Interviewer: The starting design is an 85-residue minibinder against acylphosphatase.

The target sequence: MARTVRVHLIIHGLVQGVWYRKHAAEEARRSGLAGYVRNLPDGSVEAEAEGEPDAVDRFVQWCGKGPPLARVQQVQVSPRPVIGQAGFAVVR

The binder sequence: EEEEEDEEDEAEAIERLKKMTITSDGDLSIGNLNLGAASRRSSRRNIRRAKRLIRAAAKMEDPAMAEFFIKLLERALRKNEAVLQ

Backbone model:
């Protein structure tokens, strides 16, 4: 059986209005991850990613860089229980 | 004999793993502990800290999550070791 983890991410910086969510969803789907990404009212981006530990690690490292127009200052990472989500969604 | 310090350090280490931050330079922080490879002095300290955190992560109940944390911590460890080469 595949080993699965889920993490919660809060991404701080200049991360809204730079196509962050679109690029994050592309990265997550490329890595076979489930979860979501959305903008928060305080200007940060929230995401959860669920999948194999190596794939989640790659996604978290990507989140620290972001798309070209983003200026990521920090990414907070916290564990979450696996929920068996299918697919990766951009949430408004 | 520092009997209780090791147990509290381990428990605090496990709790710190739940508050992980990656900064703009790609440096890892666990709680308030910045493991960034900024200087030789800080790198020696960070190597000790990373090794302690890796031991704590290995004792987590969820082996997949332990694997995830250990990979991140080993990356930070290797970056600090490179500073000392």
């Amino acid at each position: 059986m595949a080993r699965t983890v889920r993490v919660h991410l809060i991404i701080h910086g200049l991360v809204q209005g730079v196509w962050y969510r679109k690029h994050a969803a592309e990265e997550a789907r490329r890595s076979g991850l489930a979860g979501y990404v959305r903008n928060l009212p305080d200007g940060s981006v929230e995401a959860e990613a669920e999948g194999e530990p190596d794939a989640v690690d790659r996604f978290v490292q990507w989140c620290g860089k972001g798309p070209p127009l983003a200026r990521v200052q920090q990414v907070q990472v916290s564990p979450r229980p696996v929920i068996g989500q299918a697919g990766f969604a951009v949430v408004r | 004999e520092e009997e209780e310090e090791d147990e509290e350090d381990e428990a605090e280490a496990i709790e710190r793993l739940k508050k992980m931050t990656i900064t703009s330079d790609g440096d890892l922080s666990i709680g308030n502990l910045n493991l960034g490879a900024a200087s030789r002095r800080s790198s020696r300290r960070n190597i000790r800290r990373a090794k302690r955190l890796i031991r704590a992560a290995a004792k987590m109940e969820d082996p997949a999550m332990a694997e995830f944390f250990i990979k991140l911590l080993e990356r930070a460890l290797r970056k600090n070791e490179a500073v000392l080469q």

How does the binder sit?

Designer: Every structure and binding outcome here is a computed prediction, not a measurement. The binder pairs edge to edge with a target strand, its Met20, Ile22 and Ser24 making backbone hydrogen bonds to the target's Val77, Val75 and Gln73. Alongside, its third helix lays Phe68 on a valine-rich patch, while Glu67, Lys71 and Arg75 form salt bridges to the target.

Interviewer: The binder's Met65, in that helix, rests against the target's Val5 and Pro79. Would M65H be a step backward?

Designer: Yes, predicted binding worsens. Histidine keeps both contacts and adds hydrogen bonds to the target backbone at Arg6 and Arg80, but the binder's Met20 stops packing against Val77. A polar ring probably suits this greasy spot less than flexible methionine does. The starting design remains the parent.

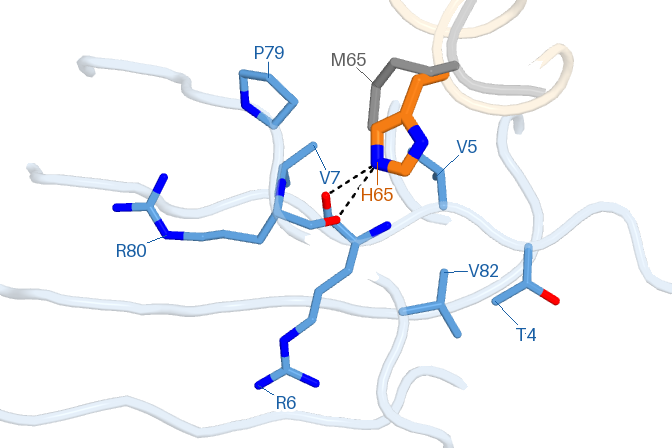
M65H, with the old side chain gray, the new one orange, and target residues including Val5, Arg6, Pro79 and Arg80 blue. In every panel, a dashed line is a polar contact in that particular model; a bond that most other predictions lack is treated as absent in the text.

Interviewer: The binder's Phe68 lies against the target's Val7, Val56, Asp57, Val60 and Val77. Explain what F68R does to binding.

Designer: It severely impairs predicted binding. The mutant cannot be placed reliably, so its contacts are unknown, but burying a charge among valines is likely costly.

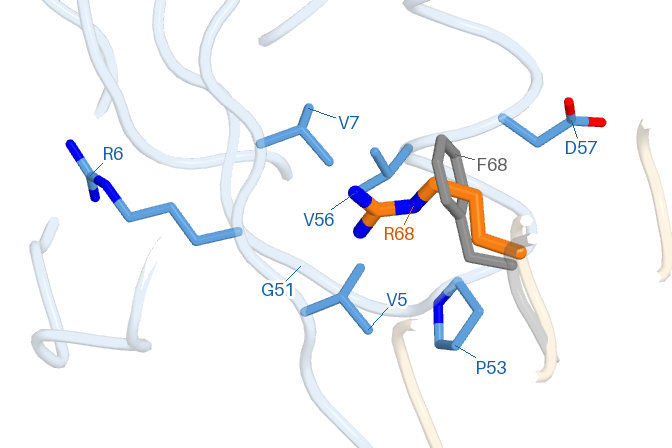
F68R laid onto the parent's pose, near the target's Val7, Val56 and Asp57.

Interviewer: In the binder's first strand, Thr21 touches the target's Gln74; just beyond, Ser24 meets Gln73. If the binder carried T21W and S24Q, plus F68V at the valine patch, would binding get stronger?

Designer: No, it is predicted to weaken greatly. Trp21 reaches the target's Gln76 as well, and Gln24 keeps the backbone bond, but Val68 touches only Pro53. I suspect the vacated patch, though the replacements aren't separated.

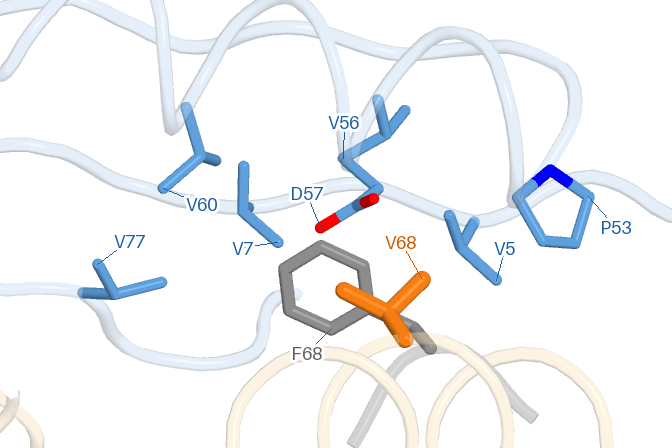
F68V, with the target's Val7, Pro53, Val56, Val60 and Val77.

Interviewer: The binder's Glu67 bridges to the target's Arg3 and touches Pro53, but sits near the like-charged Asp54. Relative to the parent, would E67Y be expected to raise or lower binding?

Designer: Neither; predicted binding is about unchanged. Tyrosine lies against Pro53 and Asp54 and hydrogen-bonds to the latter. That, with the repulsion removed, may offset the lost salt bridge. The parent keeps glutamate.

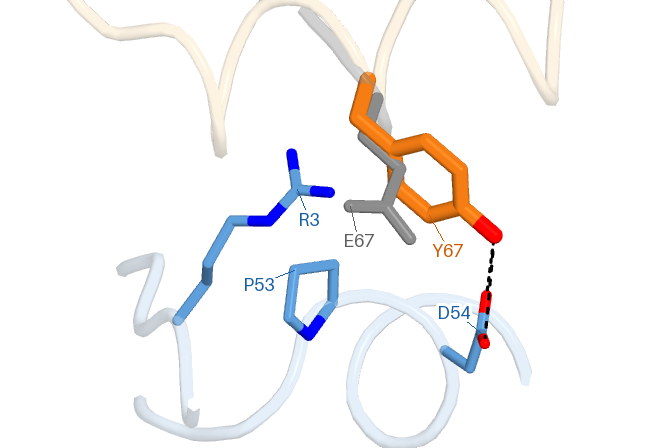
E67Y beside the target's Arg3, Pro53 and Asp54.

Interviewer: Pro63, early in the binder's third helix, has no lasting target contact. True or false: P63K strengthens binding.

Designer: True, predicted binding improves. Lys63 makes a backbone hydrogen bond to the target's Arg3, and the binder's Lys71 now also packs against Asp54. Removing proline's constraint may let the helix settle better. This mutant becomes the parent.

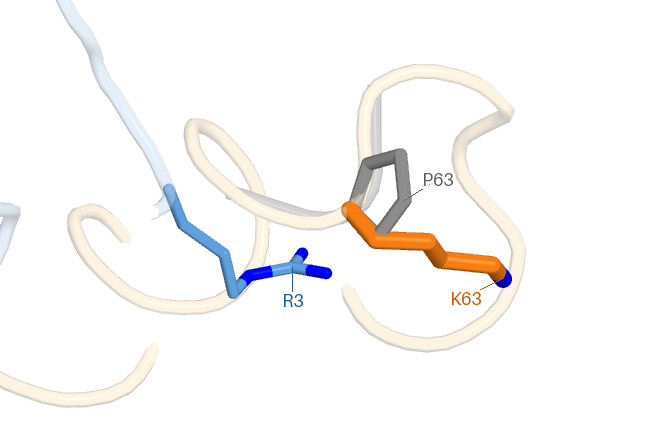
P63K beside the target's Arg3.

Interviewer: The binder's Arg75 bridges to the target's Asp57 and touches Gln61. What happens if we go with R75V, together with S24L beside Gln73 and F68L on the valine patch?

Designer: Modelled binding gets weaker. Leu68 retains only the target's Val56 and Asp57, while Leu24 and the binder's new Val75 merely graze the surface. Reduced packing and the missing salt bridge could both contribute.

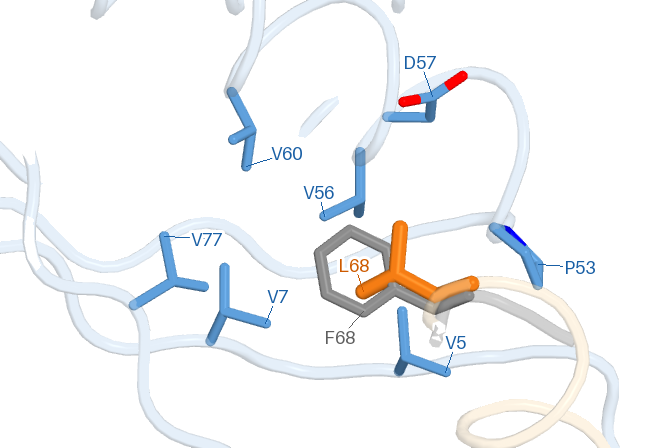
F68L, with the target's Val7, Val56, Asp57, Val60 and Val77.

Interviewer: The binder's Lys71 lies along the target's Asp54 and Asp57, bridging to Asp54. Would K71Y be a step backward?

Designer: Yes, predicted binding worsens sharply. Tyrosine touches only Asp57, while the binder's Glu67 loses Pro53 and its Phe68 loses Val60. Besides removing a charge, the bulky ring seems to unseat its neighbours.

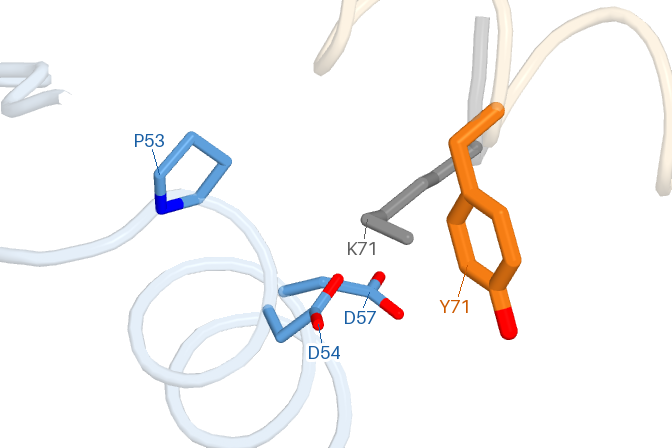
K71Y beside the target's Pro53, Asp54 and Asp57.

Interviewer: Lys18, in the binder's first helix, has a backbone hydrogen bond to the target's Ser78 and leans on Pro79. Explain what K18E does.

Designer: It leaves computed binding essentially unchanged. Both contacts survive, presumably because neither depends on charge. Lysine stays.

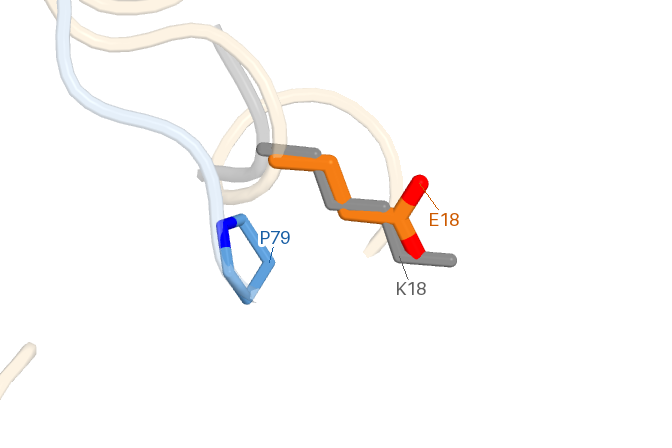
K18E beside the target's Pro79.

Interviewer: Back to the binder's Glu67, against the target's Arg3 and Pro53. With E67N, would binding get stronger?

Designer: No, it is expected to become much weaker. Asparagine holds no consistent contact, and the binder's Phe68, Lys71 and Arg75 each lose some packing. Since tyrosine is tolerated, the salt bridge appears dispensable if other contacts replace it; asparagine may be too short to supply them.

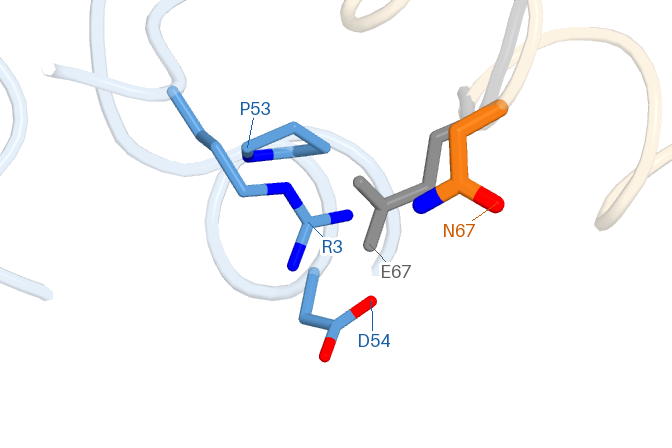
E67N near the target's Arg3, Pro53 and Asp54.

Interviewer: Thr23, in the binder's first strand, just brushes the target's Gln73 and Gln74. Should T23N raise or lower binding?

Designer: Raise it, according to the prediction. Asparagine brushes the same residues, so the contacts don't explain the gain. T23N joins P63K in the parent.

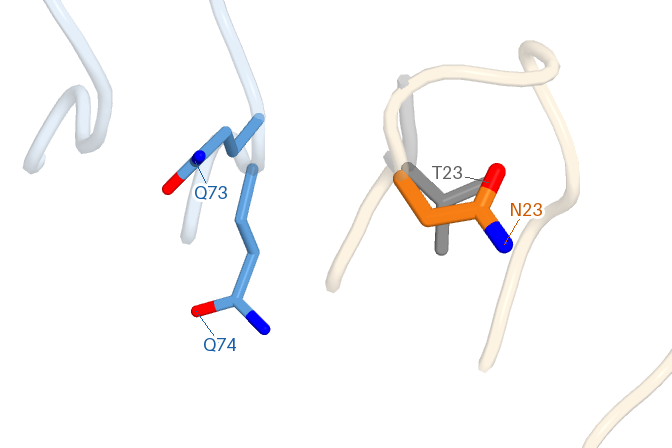
T23N beside the target's Gln73 and Gln74.

Interviewer: The binder's Ile22 pairs backbone to backbone with the target's Val75. True or false: I22V strengthens binding.

Designer: False; predicted binding gets weaker. The pairing persists, leaving no clear cause among the contacts. Isoleucine's extra carbon might help support the strand.

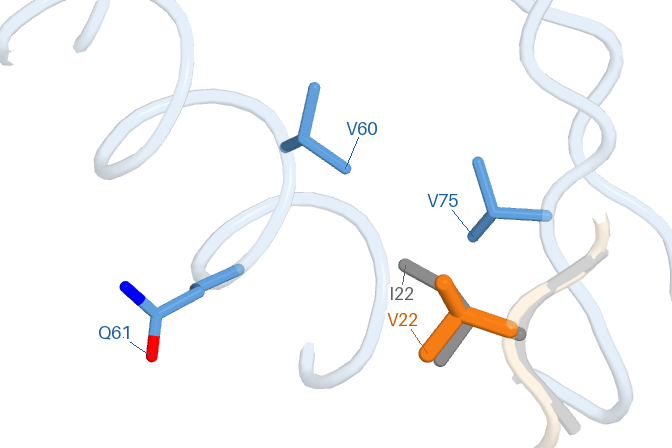
I22V near the target's Val60, Gln61 and Val75.

Interviewer: In the binder's third helix, Ala64 touches the target's Arg3, Phe68 covers the valines, and Arg75 bridges to Asp57. What happens with A64M, F68V and R75A?

Designer: Predicted binding gets far weaker, and no trustworthy arrangement emerges. No single replacement can be blamed, though every mutant so far that gives up Phe68 fares worse.

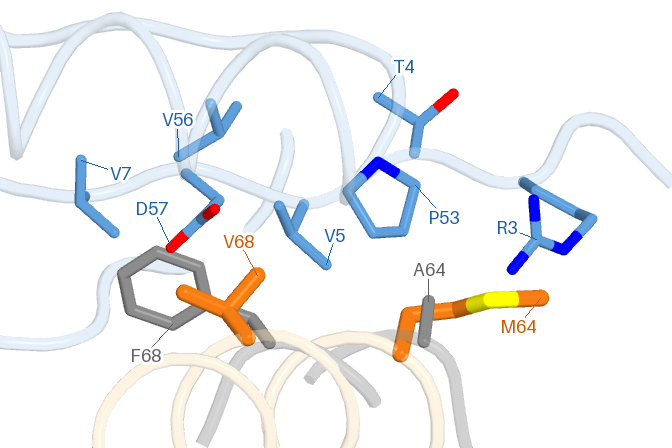
F68V and A64M, with the target's Arg3, Val7, Pro53 and Val56.

Interviewer: The binder's Asp9, in a loop, and Ile30, in the second strand, make no regular target contact, while its Phe69, in the third helix, rests on the target's Pro79. Would D9T, I30A and F69Y together be a step backward?

Designer: No, a predicted step forward. Thr9 and Ala30 still don't engage the target, and Tyr69 only skims Pro79. The binder's Lys18 also loses its bond to Ser78, and Met20 its packing against Val77. The contacts don't account for the gain, and no replacement can be singled out. All three enter the parent.

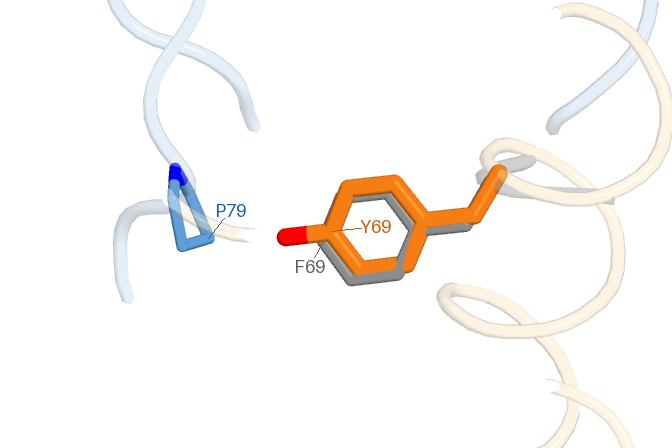
F69Y beside the target's Pro79.

Interviewer: The binder's loop residue Lys19 grazes the target's Val77, as Asn23 does Gln73 and Gln74, and Tyr69 does Pro79. Explain what K19T, N23T and Y69Q do together.

Designer: They leave predicted binding about the same. All three positions stay in light contact, and the binder's Lys18 regains Ser78 but loses Pro79. Undoing the helpful T23N might be offset by the other replacements, but that is uncertain. The parent stands.

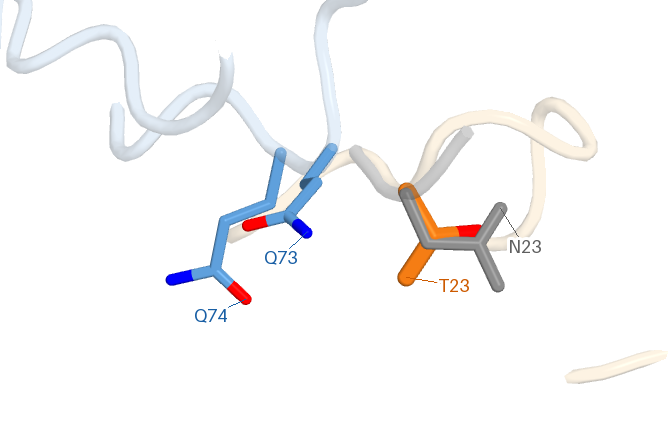
N23T beside the target's Gln73 and Gln74.

Interviewer: The binder's Lys71 now lies against the target's Pro53, Asp54 and Asp57. If it carried K71A, would binding get stronger?

Designer: No, modelled binding stays about the same, although alanine scarcely reaches Asp57. This parent already lacks the Asp54 salt bridge, so there may be little to lose. Tyrosine's trouble may therefore be bulk, though the parents differ. Lysine is kept.

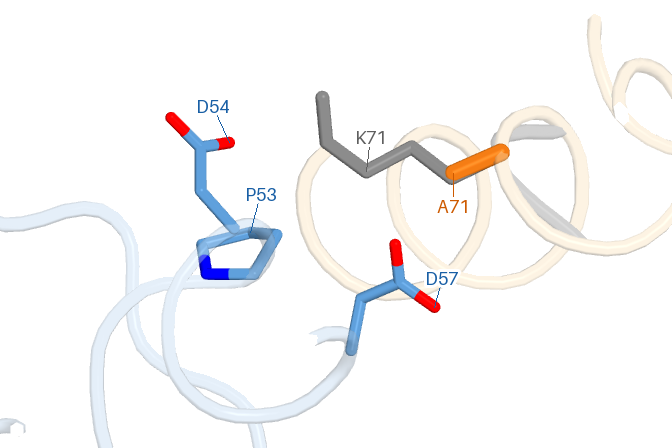
K71A near the target's Pro53, Asp54 and Asp57.

Interviewer: The binder's Ile22 pairs with the target's Val75, Asn23 brushes Gln73 and Gln74, and Arg75 holds Asp57 and Gln61. Would I22M, N23Q and R75L raise or lower binding?

Designer: Lower it, by a large predicted margin. Met22 keeps the pairing and reaches the target's Val60 and Gln61, and Gln23 hydrogen-bonds to Gln74, but Leu75 loses the salt bridge and hardly meets Gln61. That loss may outweigh the additions, or methionine may crowd the interface.

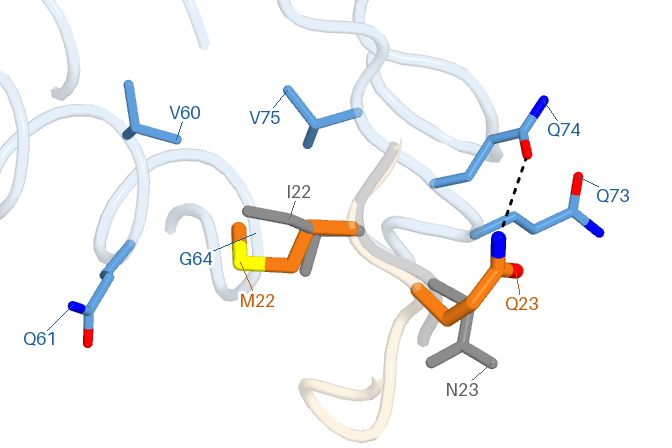
I22M and N23Q, with the target's Val60, Gln61, Gln74 and Val75.

Interviewer: Which design comes out best?

Designer: The one carrying D9T, T23N, I30A, P63K and F69Y. It is predicted to bind far better than the start, with a confidently modelled interface.

Its sequence: EEEEEDEETEAEAIERLKKMTINSDGDLSAGNLNLGAASRRSSRRNIRRAKRLIRAAAKMEDKAMAEFYIKLLERALRKNEAVLQ

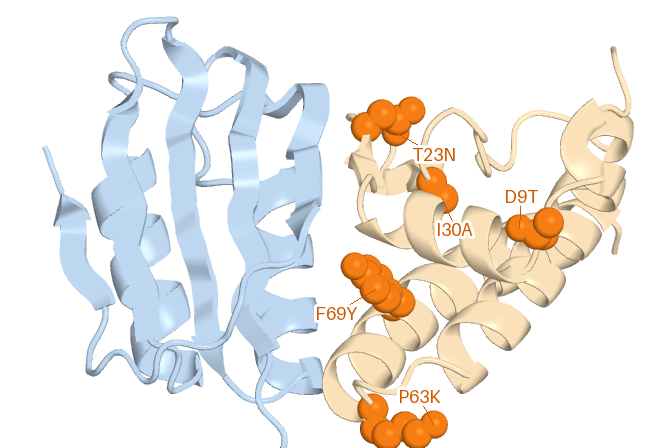
The whole final complex, target pale blue and binder pale orange, with side chains that differ from the start as orange spheres.

Interviewer: What does this target want from a binder?

Designer: The predictions favor backbone pairing from binder positions 20, 22 and 24 to the target's Val77, Val75 and Gln73, with isoleucine rather than valine at 22. On the helix, they favor a large aromatic, Phe68, over the valine patch, and methionine over histidine at 65. Position 67 needs a side chain that reaches the target's Pro53, as glutamate and tyrosine do. Arg75 opposite Asp57 looks worth keeping, though it is never replaced alone.

The predicted gains come from outside that core: lysine for proline at 63, asparagine at 23, and the combined replacements at 9, 30 and 69. Position 18 tolerates either charge, and 71 tolerates alanine. Avoid a charged or smaller residue at 68, a short polar one at 67, and a bulky ring at 71.